# Mutational analysis of an antibody Fv against a TUDOR domain-containing protein

The target was the hypervirulence associated protein TUDOR domain-containing protein from Nostocales, possibly a single domain of it.

Target sequence: MHTPKTFPIGERVLILHPAYVAGKIGVVRAQEILSDGQPSGRWLIEIDSENIIVSLTANEFQVIIR

Starting Fv, numbered sequentially along each chain: VH: EVKLLESGPGLVAPSESLSITCTISGFSITDHYISWIRQPPGKGLEWLGVILANGKTNFNSLFKSRLSITRDNSKSQVFLEMDSLQTDDTAMYYCAKENSDNYTFYWGQGTSVTVSS VL: EIVMTQSPKFMSTSIGDRVNITCKATQNVHQLVTWYQQKPGQSPQALIFLASQRNTGVPARFTGSGSGTDFTLTINNVKSEDLADYFCLQELQRPYTFGSGTKLEIK

Co-folded model of the target and the binder:
């Protein structure tokens, strides 16, 4: 059985892509919601060192084990 | 119970410096972000800057050359300092905690600062 | 810097009416918009976070909608206690920026 990945709010992640933020530590802020109310399939990741939030697919980051 | 209480000078002469203390209880300032926000009379709100849980800061570029945000962890206090005040720096000044669950601000009561000769 | 253009600046309404307040962002901010209410003489209080989620204790007559660049706060069945200033905030990137505010008066 195949289910979509989900991430709890506050989960710490390592950014894999895109290059300008690759290698940074991020925190899951929210699932991205489109204007029609549907999830986009992307996640909003806060990157404090860059003072921004970025929209990433699950393939663009990985969960950090403590 | 979370509380943030701003304390400042009230009245400041033009070209002088402002120092405001945010005294905090109910949470650890080393675990949370504290922002400073001001509201000029009859005008909108302006985000000034933040001190992060790890002590790093970020400032709004409109104010960056005049601002300093520091803290004293042992006293549970965060400090805002602003140099070279002018009359248009007259405002209500707030410190605010960012709620980690929903990232909303929890605001202090504010302190009024008037810049007048 | 992201500019949040809020309208209207001023609105006078009657009890029981429906009110819409809009914010437009100069770039895609996803759903990273918070709506605040500031009653006279008080500090701001969060109403809606993530564009559409009601904060704890906020009555159901307050709703938020939008994602991307266009956001709306709707107040259904306006009550006398809704006399306040309302403003949006984007939190996509620092510096965080507020809409210019809407003063709601009750006739």
């Amino acid at each position: 059985m195949h289910t979509p990945k989900t991430f709890p709010i506050g989960e710490r992640v390592l950014i894999l892509h895109p290059a300008y933020v690759a290698g940074k530590i991020g925190v899951v802020r929210a699932q991205e919601i489109l204007s029609d109310g549907q999830p986009s399939g992307r996640w909003l990741i806060e990157i404090d060192s860059e003072n921004i939030i970025v929209s990433l697919t699950a393939n663009e980051f990985q969960v950090i084990i403590r | 119970e979370v509380k943030l209480l701003e304390s400042g000078p009230g009245l400041v002469a033009p070209s002088e410096s402002l120092s405001i203390t945010c005294t905090i209880s109910g949470f650890s300032i080393t675990d949370h972000y504290i922002s400073w926000i001001r509201q000029p009379p009859g005008k909108g709100l302006e985000w000034l800057g933040v001190i992060l849980a790890n002590g790093k800061t970020n400032f709004n570029s409109l104010f960056k050359s005049r601002l300093s945000i520091t803290r004293d962890n042992s006293k549970s206090q965060v400090f805002l300092e602003m140099d070279s005040l002018q009359t248009d720096d007259t405002a209500m000044y707030y410190c605010a905690k960012e709620n980690s669950d929903n990232y909303t601000f929890y605001w202090g009561q504010g302190t009024s600062v008037t810049v007048s000769s | 810097e992201i500019v949040m253009t809020q309208s209207p600046k001023f609105m006078s309404t009657s009890i029981g009416d429906r009110v819409n307040i809009t914010c437009k962002a100069t770039q895609n901010v996803h759903q990273l918009v918070t709506w605040y209410q500031q009653k006279p003489g008080q500090s701001p209080q969060a109403l809606i976070f993530l564009a559409s989620q009601r904060n704890t204790g906020v009555p159901a007559r307050f709703t938020g909608s939008g994602s991307g660049t266009d956001f709306t706060l709707t107040i259904n069945n306006v009550k006398s206690e809704d006399l306040a200033d309302y403003f949006c905030l984007q939190e996509l990137q620092r510096p965080y920026t507020f809409g210019s505010g809407t003063k709601l008066e009750i006739k």

All structures and outcomes reported here were predicted by computation, and none was measured experimentally.

## 1. Light Y96→F

Light Y96, in CDR-L3, only grazed target E46. Replacing it with phenylalanine gave a far poorer predicted binder, for which no reliable complex could be modelled. So faint a contact does not explain the loss, although the missing hydroxyl may have mattered beside an acidic residue.

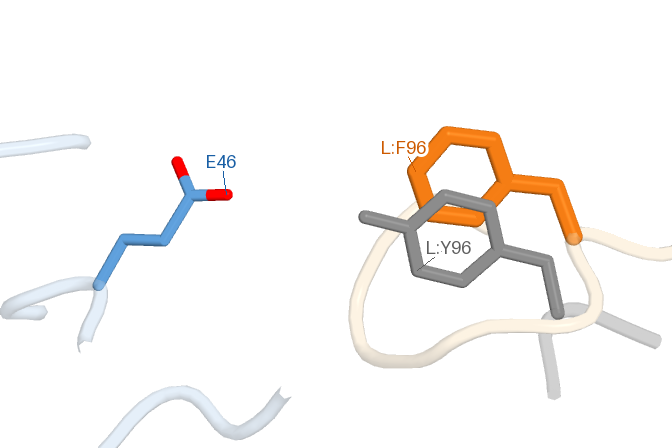
Light Y96→F near target E46, with the old side chain in gray, the new one in orange and the target in blue. In every panel, a dashed line is a polar contact in that particular model; the text counts only contacts that most of the models share.

## 2. Light H30→Y

In CDR-L1, light H30 hydrogen-bonded to target E32 and lay against E32 and L44. With tyrosine in its place, the score was essentially unchanged, and the parent sequence was retained. The new ring lost the hydrogen bond but kept both packing contacts and reached target S55, so the wider surface may have offset the polar loss.

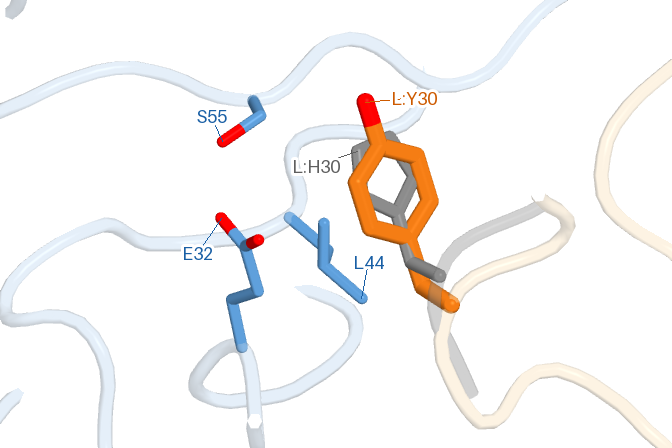
Light H30→Y with target E32, L44 and S55.

## 3. Light L92→D

Light L92, in CDR-L3, rested on target I53 and shared a backbone-to-backbone hydrogen bond with it. The aspartate variant was inferior by the score. It scarcely reached I53, the backbone bond was gone, and contacts from heavy N58 to target N51 and from light Q93 to target I52 also lapsed. A short, charged side chain was probably ill suited to this hydrophobic strand residue.

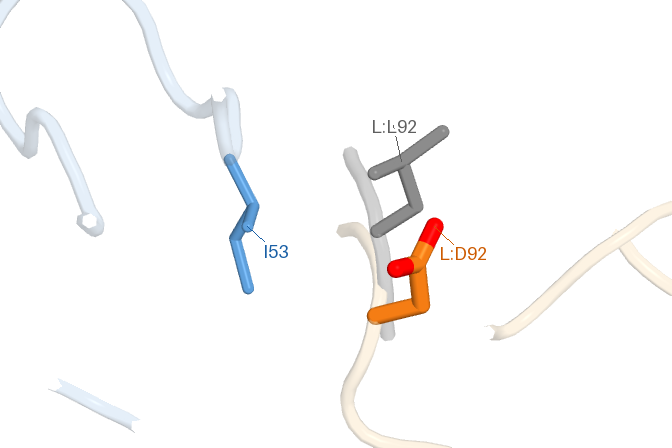
Light L92→D beside target I53.

## 4. Heavy N99→V and light L92→Y

Heavy N99, in CDR-H3, had no persistent contact with the target, whereas light L92 held target I53 through both backbone and side chain. Changing them to valine and tyrosine produced a poorer predicted binder. Heavy V99 made no lasting contact either. Light Y92 still leaned on I53 but lacked the backbone bond, and light L32 lost its own contact with I53. The ring may have been too bulky, though an indirect effect of the valine could not be excluded.

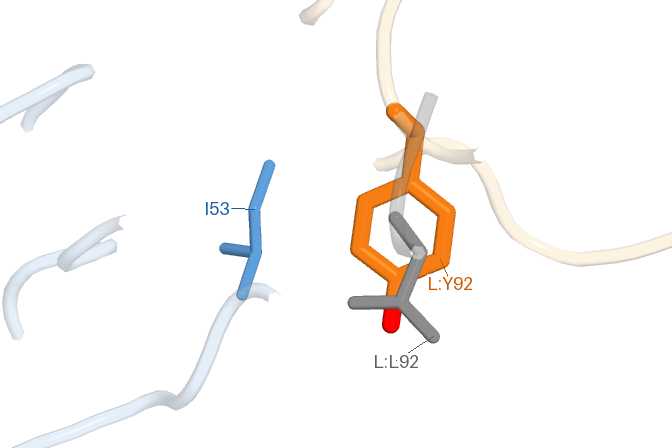
Light L92→Y beside target I53.

## 5. Light L92→F and R94→P

This variant altered the leucine on target I53 together with light R94, which formed salt bridges with target E46 and D48, packed against N51 and hydrogen-bonded to it, including backbone to backbone. By the score, it was inferior to the parent sequence.

Phenylalanine kept the I53 packing without the backbone bond. Proline, which has neither a charge nor a backbone NH, merely brushed N51. Heavy Y33 and L52 shifted their packing from target D48 to E46 and N51, respectively. Either mutation could have been responsible, as both gave up polar interactions.

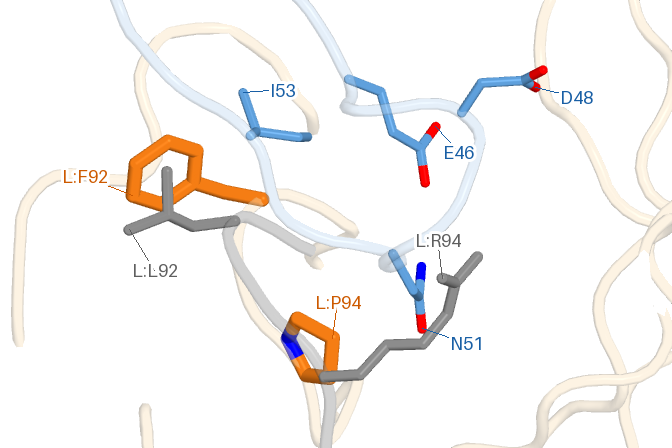
Light R94→P and L92→F with target E46, D48, N51 and I53.

## 6. Light Q31→T

Light Q31, in CDR-L1, hydrogen-bonded to the backbone of target Q31 and I33 and packed against target E32 and I33. Threonine made the Fv a much poorer predicted binder, with no dependable binding mode. Its short, branched side chain probably could not span the distance covered by the glutamine amide.

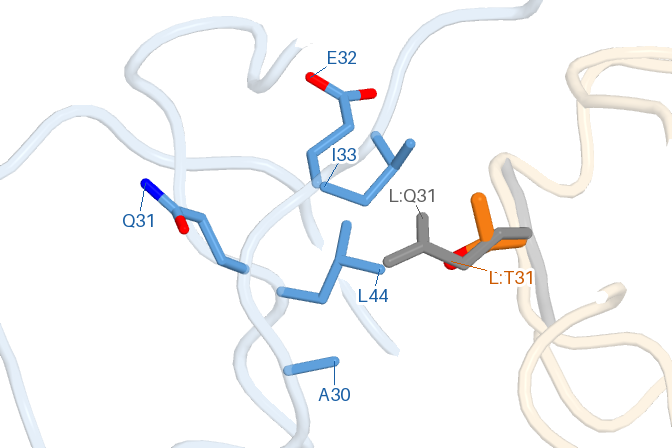
Light Q31→T, overlaid on the parent's pose, with target A30, Q31, E32, I33 and L44.

## 7. Light L32→I and Y96→M

Light L32 sat on the hydrophobic pair of target L44 and I53, while light Y96 lay at the fringe of target E46. The double mutant was markedly inferior by the score and could not be placed on the target with confidence. Isoleucine's branching may have fitted less well, but variant 1 suggested that losing the tyrosine could have sufficed.

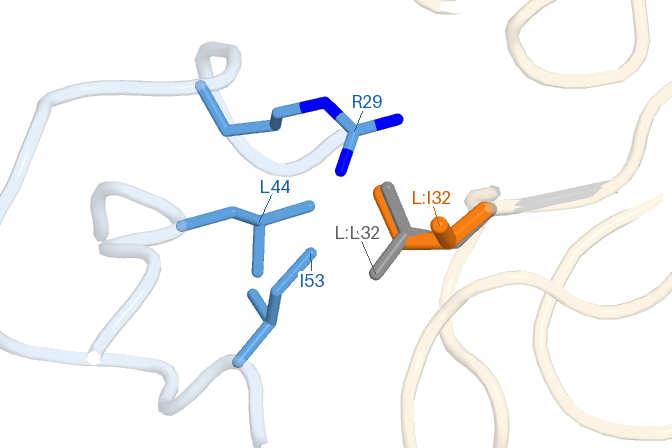
Light L32→I, overlaid on the parent's pose, with target R29, L44 and I53.

## 8. Heavy Y33→F and light Y96→H

Heavy Y33, in CDR-H1, packed against target D48 and hydrogen-bonded to it, and light Y96 had its marginal contact with target E46. A far poorer predicted binder resulted from mutating both, and its orientation was uncertain. Phenylalanine has no hydroxyl to offer D48, but its effect could not be separated from another loss of light Y96.

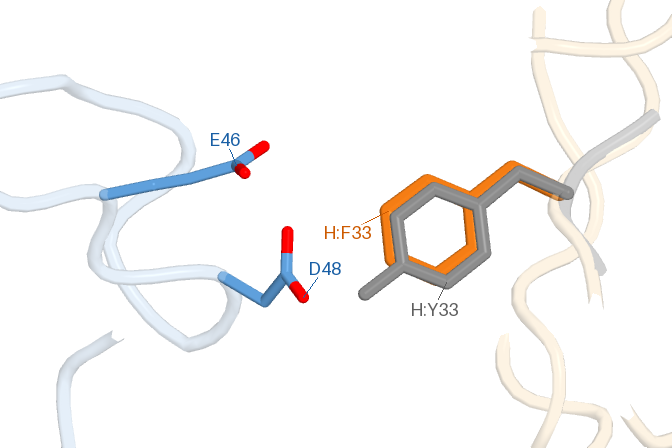
Heavy Y33→F, overlaid on the parent's pose, with target E46 and D48.

## 9. Heavy N58→W and light E91→R

Heavy N58, in CDR-H2, lay against target N51, and light E91, in CDR-L3, formed a salt bridge with target R29. The combination was inferior by the score. Tryptophan kept the N51 contact and added a hydrogen bond, while arginine gave up the salt bridge and only skimmed target I53. Light S67, in the framework, lost contact with target S35. These changes did not establish whether the added bulk or the charge reversal was at fault.

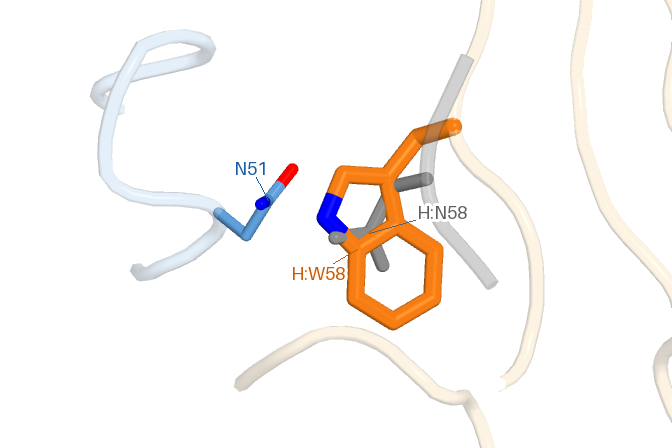
Heavy N58→W beside target N51.

## 10. Light Q31→Y

The glutamine that bonded to the backbone of target Q31 and I33 was here exchanged for tyrosine. This variant was a much poorer predicted binder and yielded no credible complex. A rigid ring with one hydroxyl presumably could not reproduce the bonding of a flexible amide.

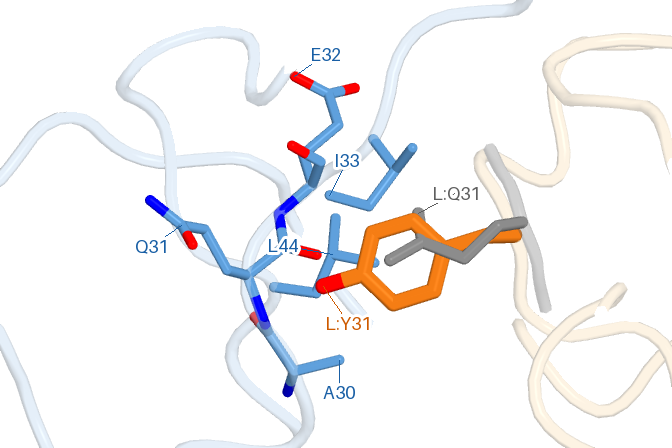
Light Q31→Y, overlaid on the parent's pose, with target A30, Q31, E32, I33 and L44.

## 11. Heavy Y103→T and light Q31→N

Heavy Y103, in CDR-H3, rested against target R29, and light Q31 gripped the target backbone around E32. With threonine and asparagine at these positions, the Fv was far inferior by the score, and its placement was unresolved. Asparagine retains the amide but is one methylene shorter, so inadequate reach would be consistent with variant 6. The contribution of the threonine remained unknown.

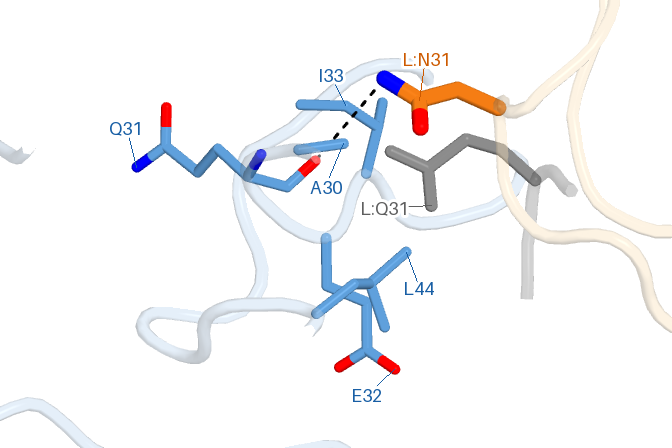
Light Q31→N with target A30, Q31, E32, I33 and L44.

## 12. Light H30→D and R94→T

Light H30 contacted target E32 and L44, and light R94 engaged target E46, D48 and N51. The two mutations together left a much poorer predicted binder without a trustworthy modelled complex. Both may have been electrostatically unfavorable, since aspartate would bring negative charge toward E32 and threonine could form neither salt bridge.

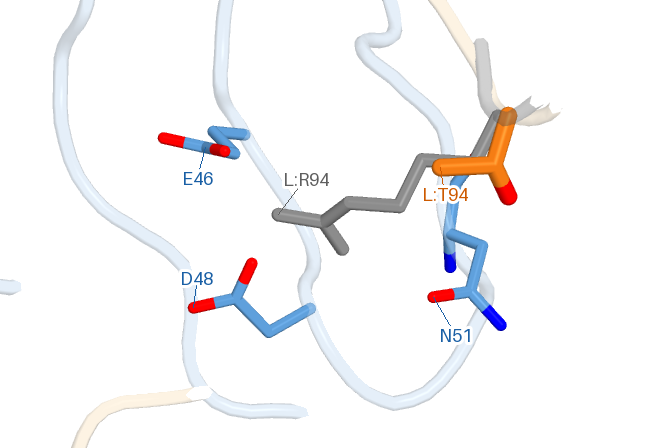
Light R94→T, overlaid on the parent's pose, with target E46, D48 and N51.

## 13. Light Q93→S

Light Q93, in CDR-L3, packed against target I52. Shortening it to serine made the design greatly inferior by the score, and no convincing arrangement emerged. One packing contact hardly accounts for so large an effect, though glutamine may also have steadied the loop between light L92 and R94, both backbone-bonded to the target.

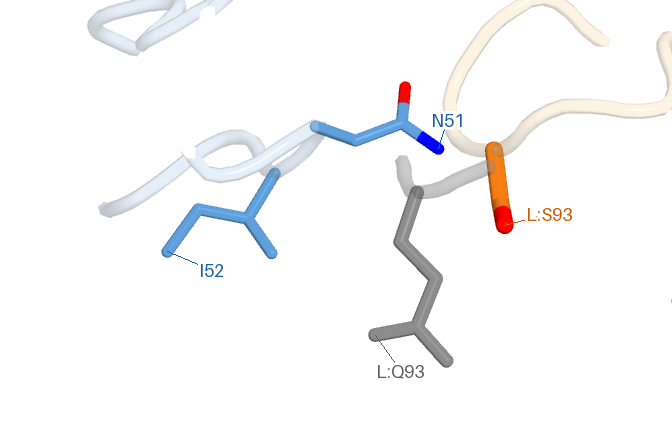
Light Q93→S with target N51 and I52.

## 14. Light R94→L

The arginine that bridged target E46 and D48 and bonded to N51 was next mutated alone. The leucine variant was a far poorer predicted binder and had no well-defined position on the target. Because leucine can still make backbone hydrogen bonds, the likely cause was the loss of a long, positively charged side chain, which variants 5 and 12 also lacked.

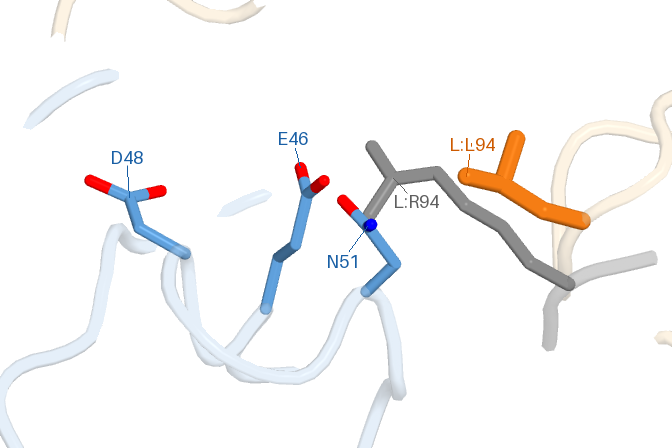
Light R94→L with target E46, D48 and N51.

## 15. Light H30→Y and E91→R

Light H30 bonded to target E32 and touched L44, while light E91 paired with target R29. Mutated together, they gave a better predicted binder, which became the parent sequence.

Light Y30 again covered target E32, L44 and S55, and light R91 only grazed I53. Heavy Y103 gained packing against target E46 and I53 and a hydrogen bond to E46, while light S67 lost contact with target L34. As the tyrosine alone had been neutral, the comparison pointed to the arginine, perhaps because positive charge suited the surroundings of E46. Variant 9 may therefore have suffered from its tryptophan, or the arginine may have helped only alongside light Y30.

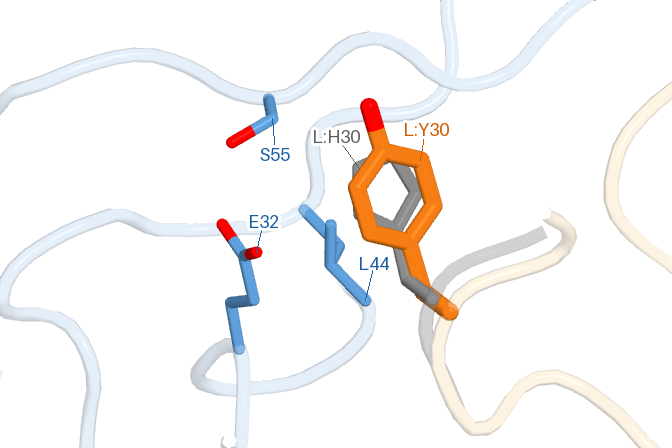
Light H30→Y with target E32, L44 and S55.

## 16. Light L92→I

In the new parent sequence, light L92 still packed against target I53 and bonded to its backbone. Its isomer isoleucine proved inferior by the score. Both interactions survived, but two others in the parent did not: the packing of light L50 against target A30 and a hydrogen bond from light Y96 to target E46. Branching closer to the backbone may have subtly altered how the light chain was seated.

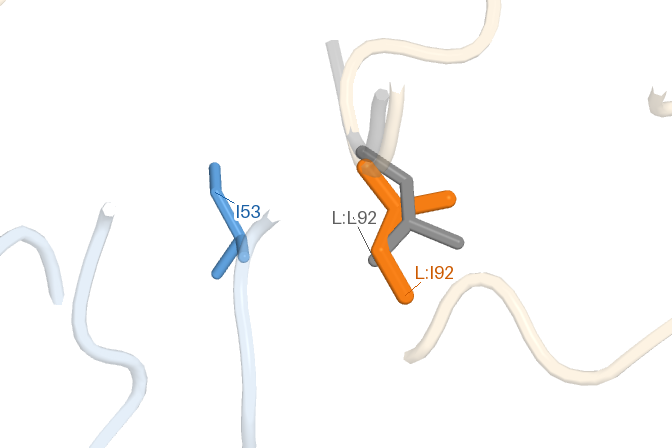
Light L92→I beside target I53.

## 17. Heavy Y103→L

Heavy Y103 now lay against target R29, E46 and I53 and hydrogen-bonded to E46. The leucine variant was superior by the score and was carried forward as the parent sequence. Leucine retained only the R29 contact, but light R91 formed a new salt bridge with target E46. Removing the ring probably gave the arginine access to the carboxylate, exchanging a neutral hydrogen bond for a charge pair.

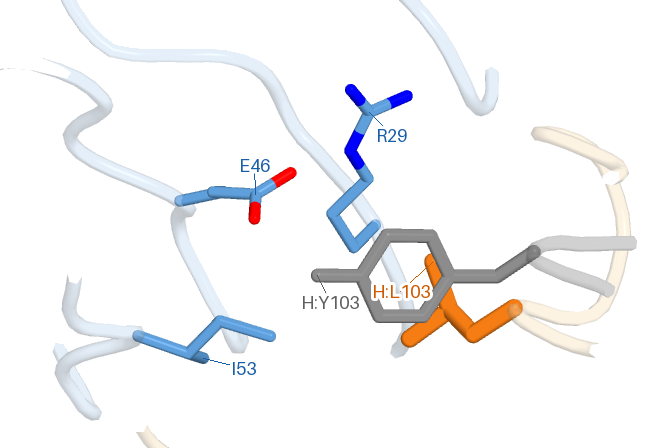
Heavy Y103→L with target R29, E46 and I53.

## 18. Light L32→T

Light L32 continued to cover target L44 and I53. Substituting threonine gave a poorer predicted binder, so the parent sequence stood. Threonine scarcely reached either residue, although light S67 regained contact with target L34. The smaller, more polar side chain probably left the hydrophobic patch underfilled.

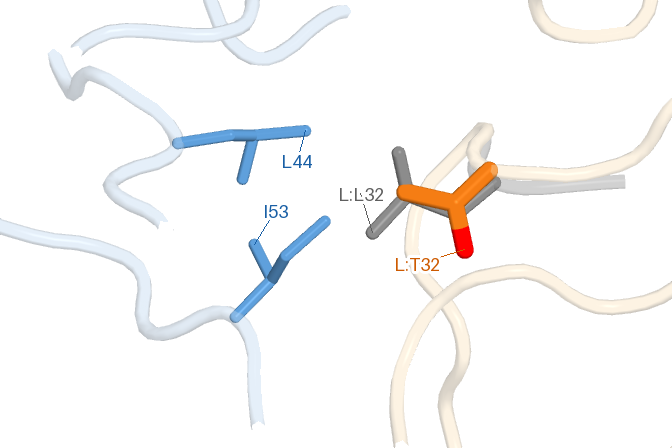
Light L32→T with target L44 and I53.

## The final design and the requirements of the target

Variant 17 was the best overall. It carried light H30→Y, light E91→R and heavy Y103→L, was a far better predicted binder than the starting Fv, and had a confidently modelled interface.

Final sequence: VH: EVKLLESGPGLVAPSESLSITCTISGFSITDHYISWIRQPPGKGLEWLGVILANGKTNFNSLFKSRLSITRDNSKSQVFLEMDSLQTDDTAMYYCAKENSDNLTFYWGQGTSVTVSS VL: EIVMTQSPKFMSTSIGDRVNITCKATQNVYQLVTWYQQKPGQSPQALIFLASQRNTGVPARFTGSGSGTDFTLTINNVKSEDLADYFCLQRLQRPYTFGSGTKLEIK

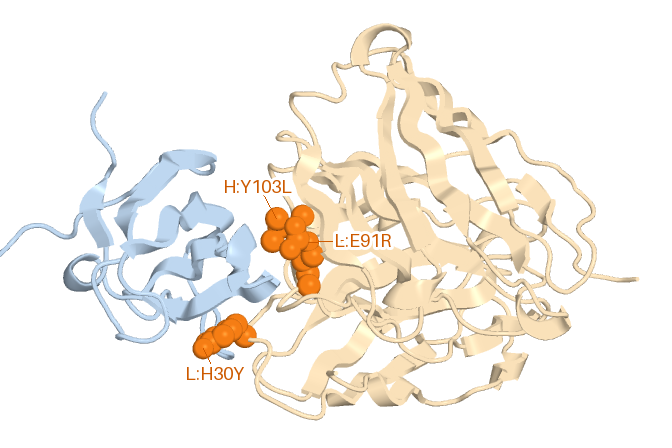
The final complex, with the target in pale blue, the Fv in pale orange and the side chains that differ from the start as orange spheres.

The predictions favored positive charge and hydrogen-bond donors facing target E46 and D48. Light R94 bridged both acids and bonded to target N51, light R91 and Y96 engaged E46, and heavy Y33 bonded to D48. Leucine was preferred to tyrosine at heavy 103, beside target R29, apparently because it left room for light R91.

Against target L44 and I53, the predictions favored leucine at light 32 and 92, the latter also pairing with the I53 backbone. They favored glutamine at light 31, to reach the backbone of target Q31 and I33, and at light 93, against target I52. Light 30 accepted histidine or tyrosine over target E32 and L44.

The changes to avoid, on these predictions, were removing the charge of light R94, shortening either glutamine, placing a ring at light 31, and replacing light Y96 or the leucines at light 32 and 92. Even near matches, such as phenylalanine at light 96 and isoleucine at light 92, were disfavored.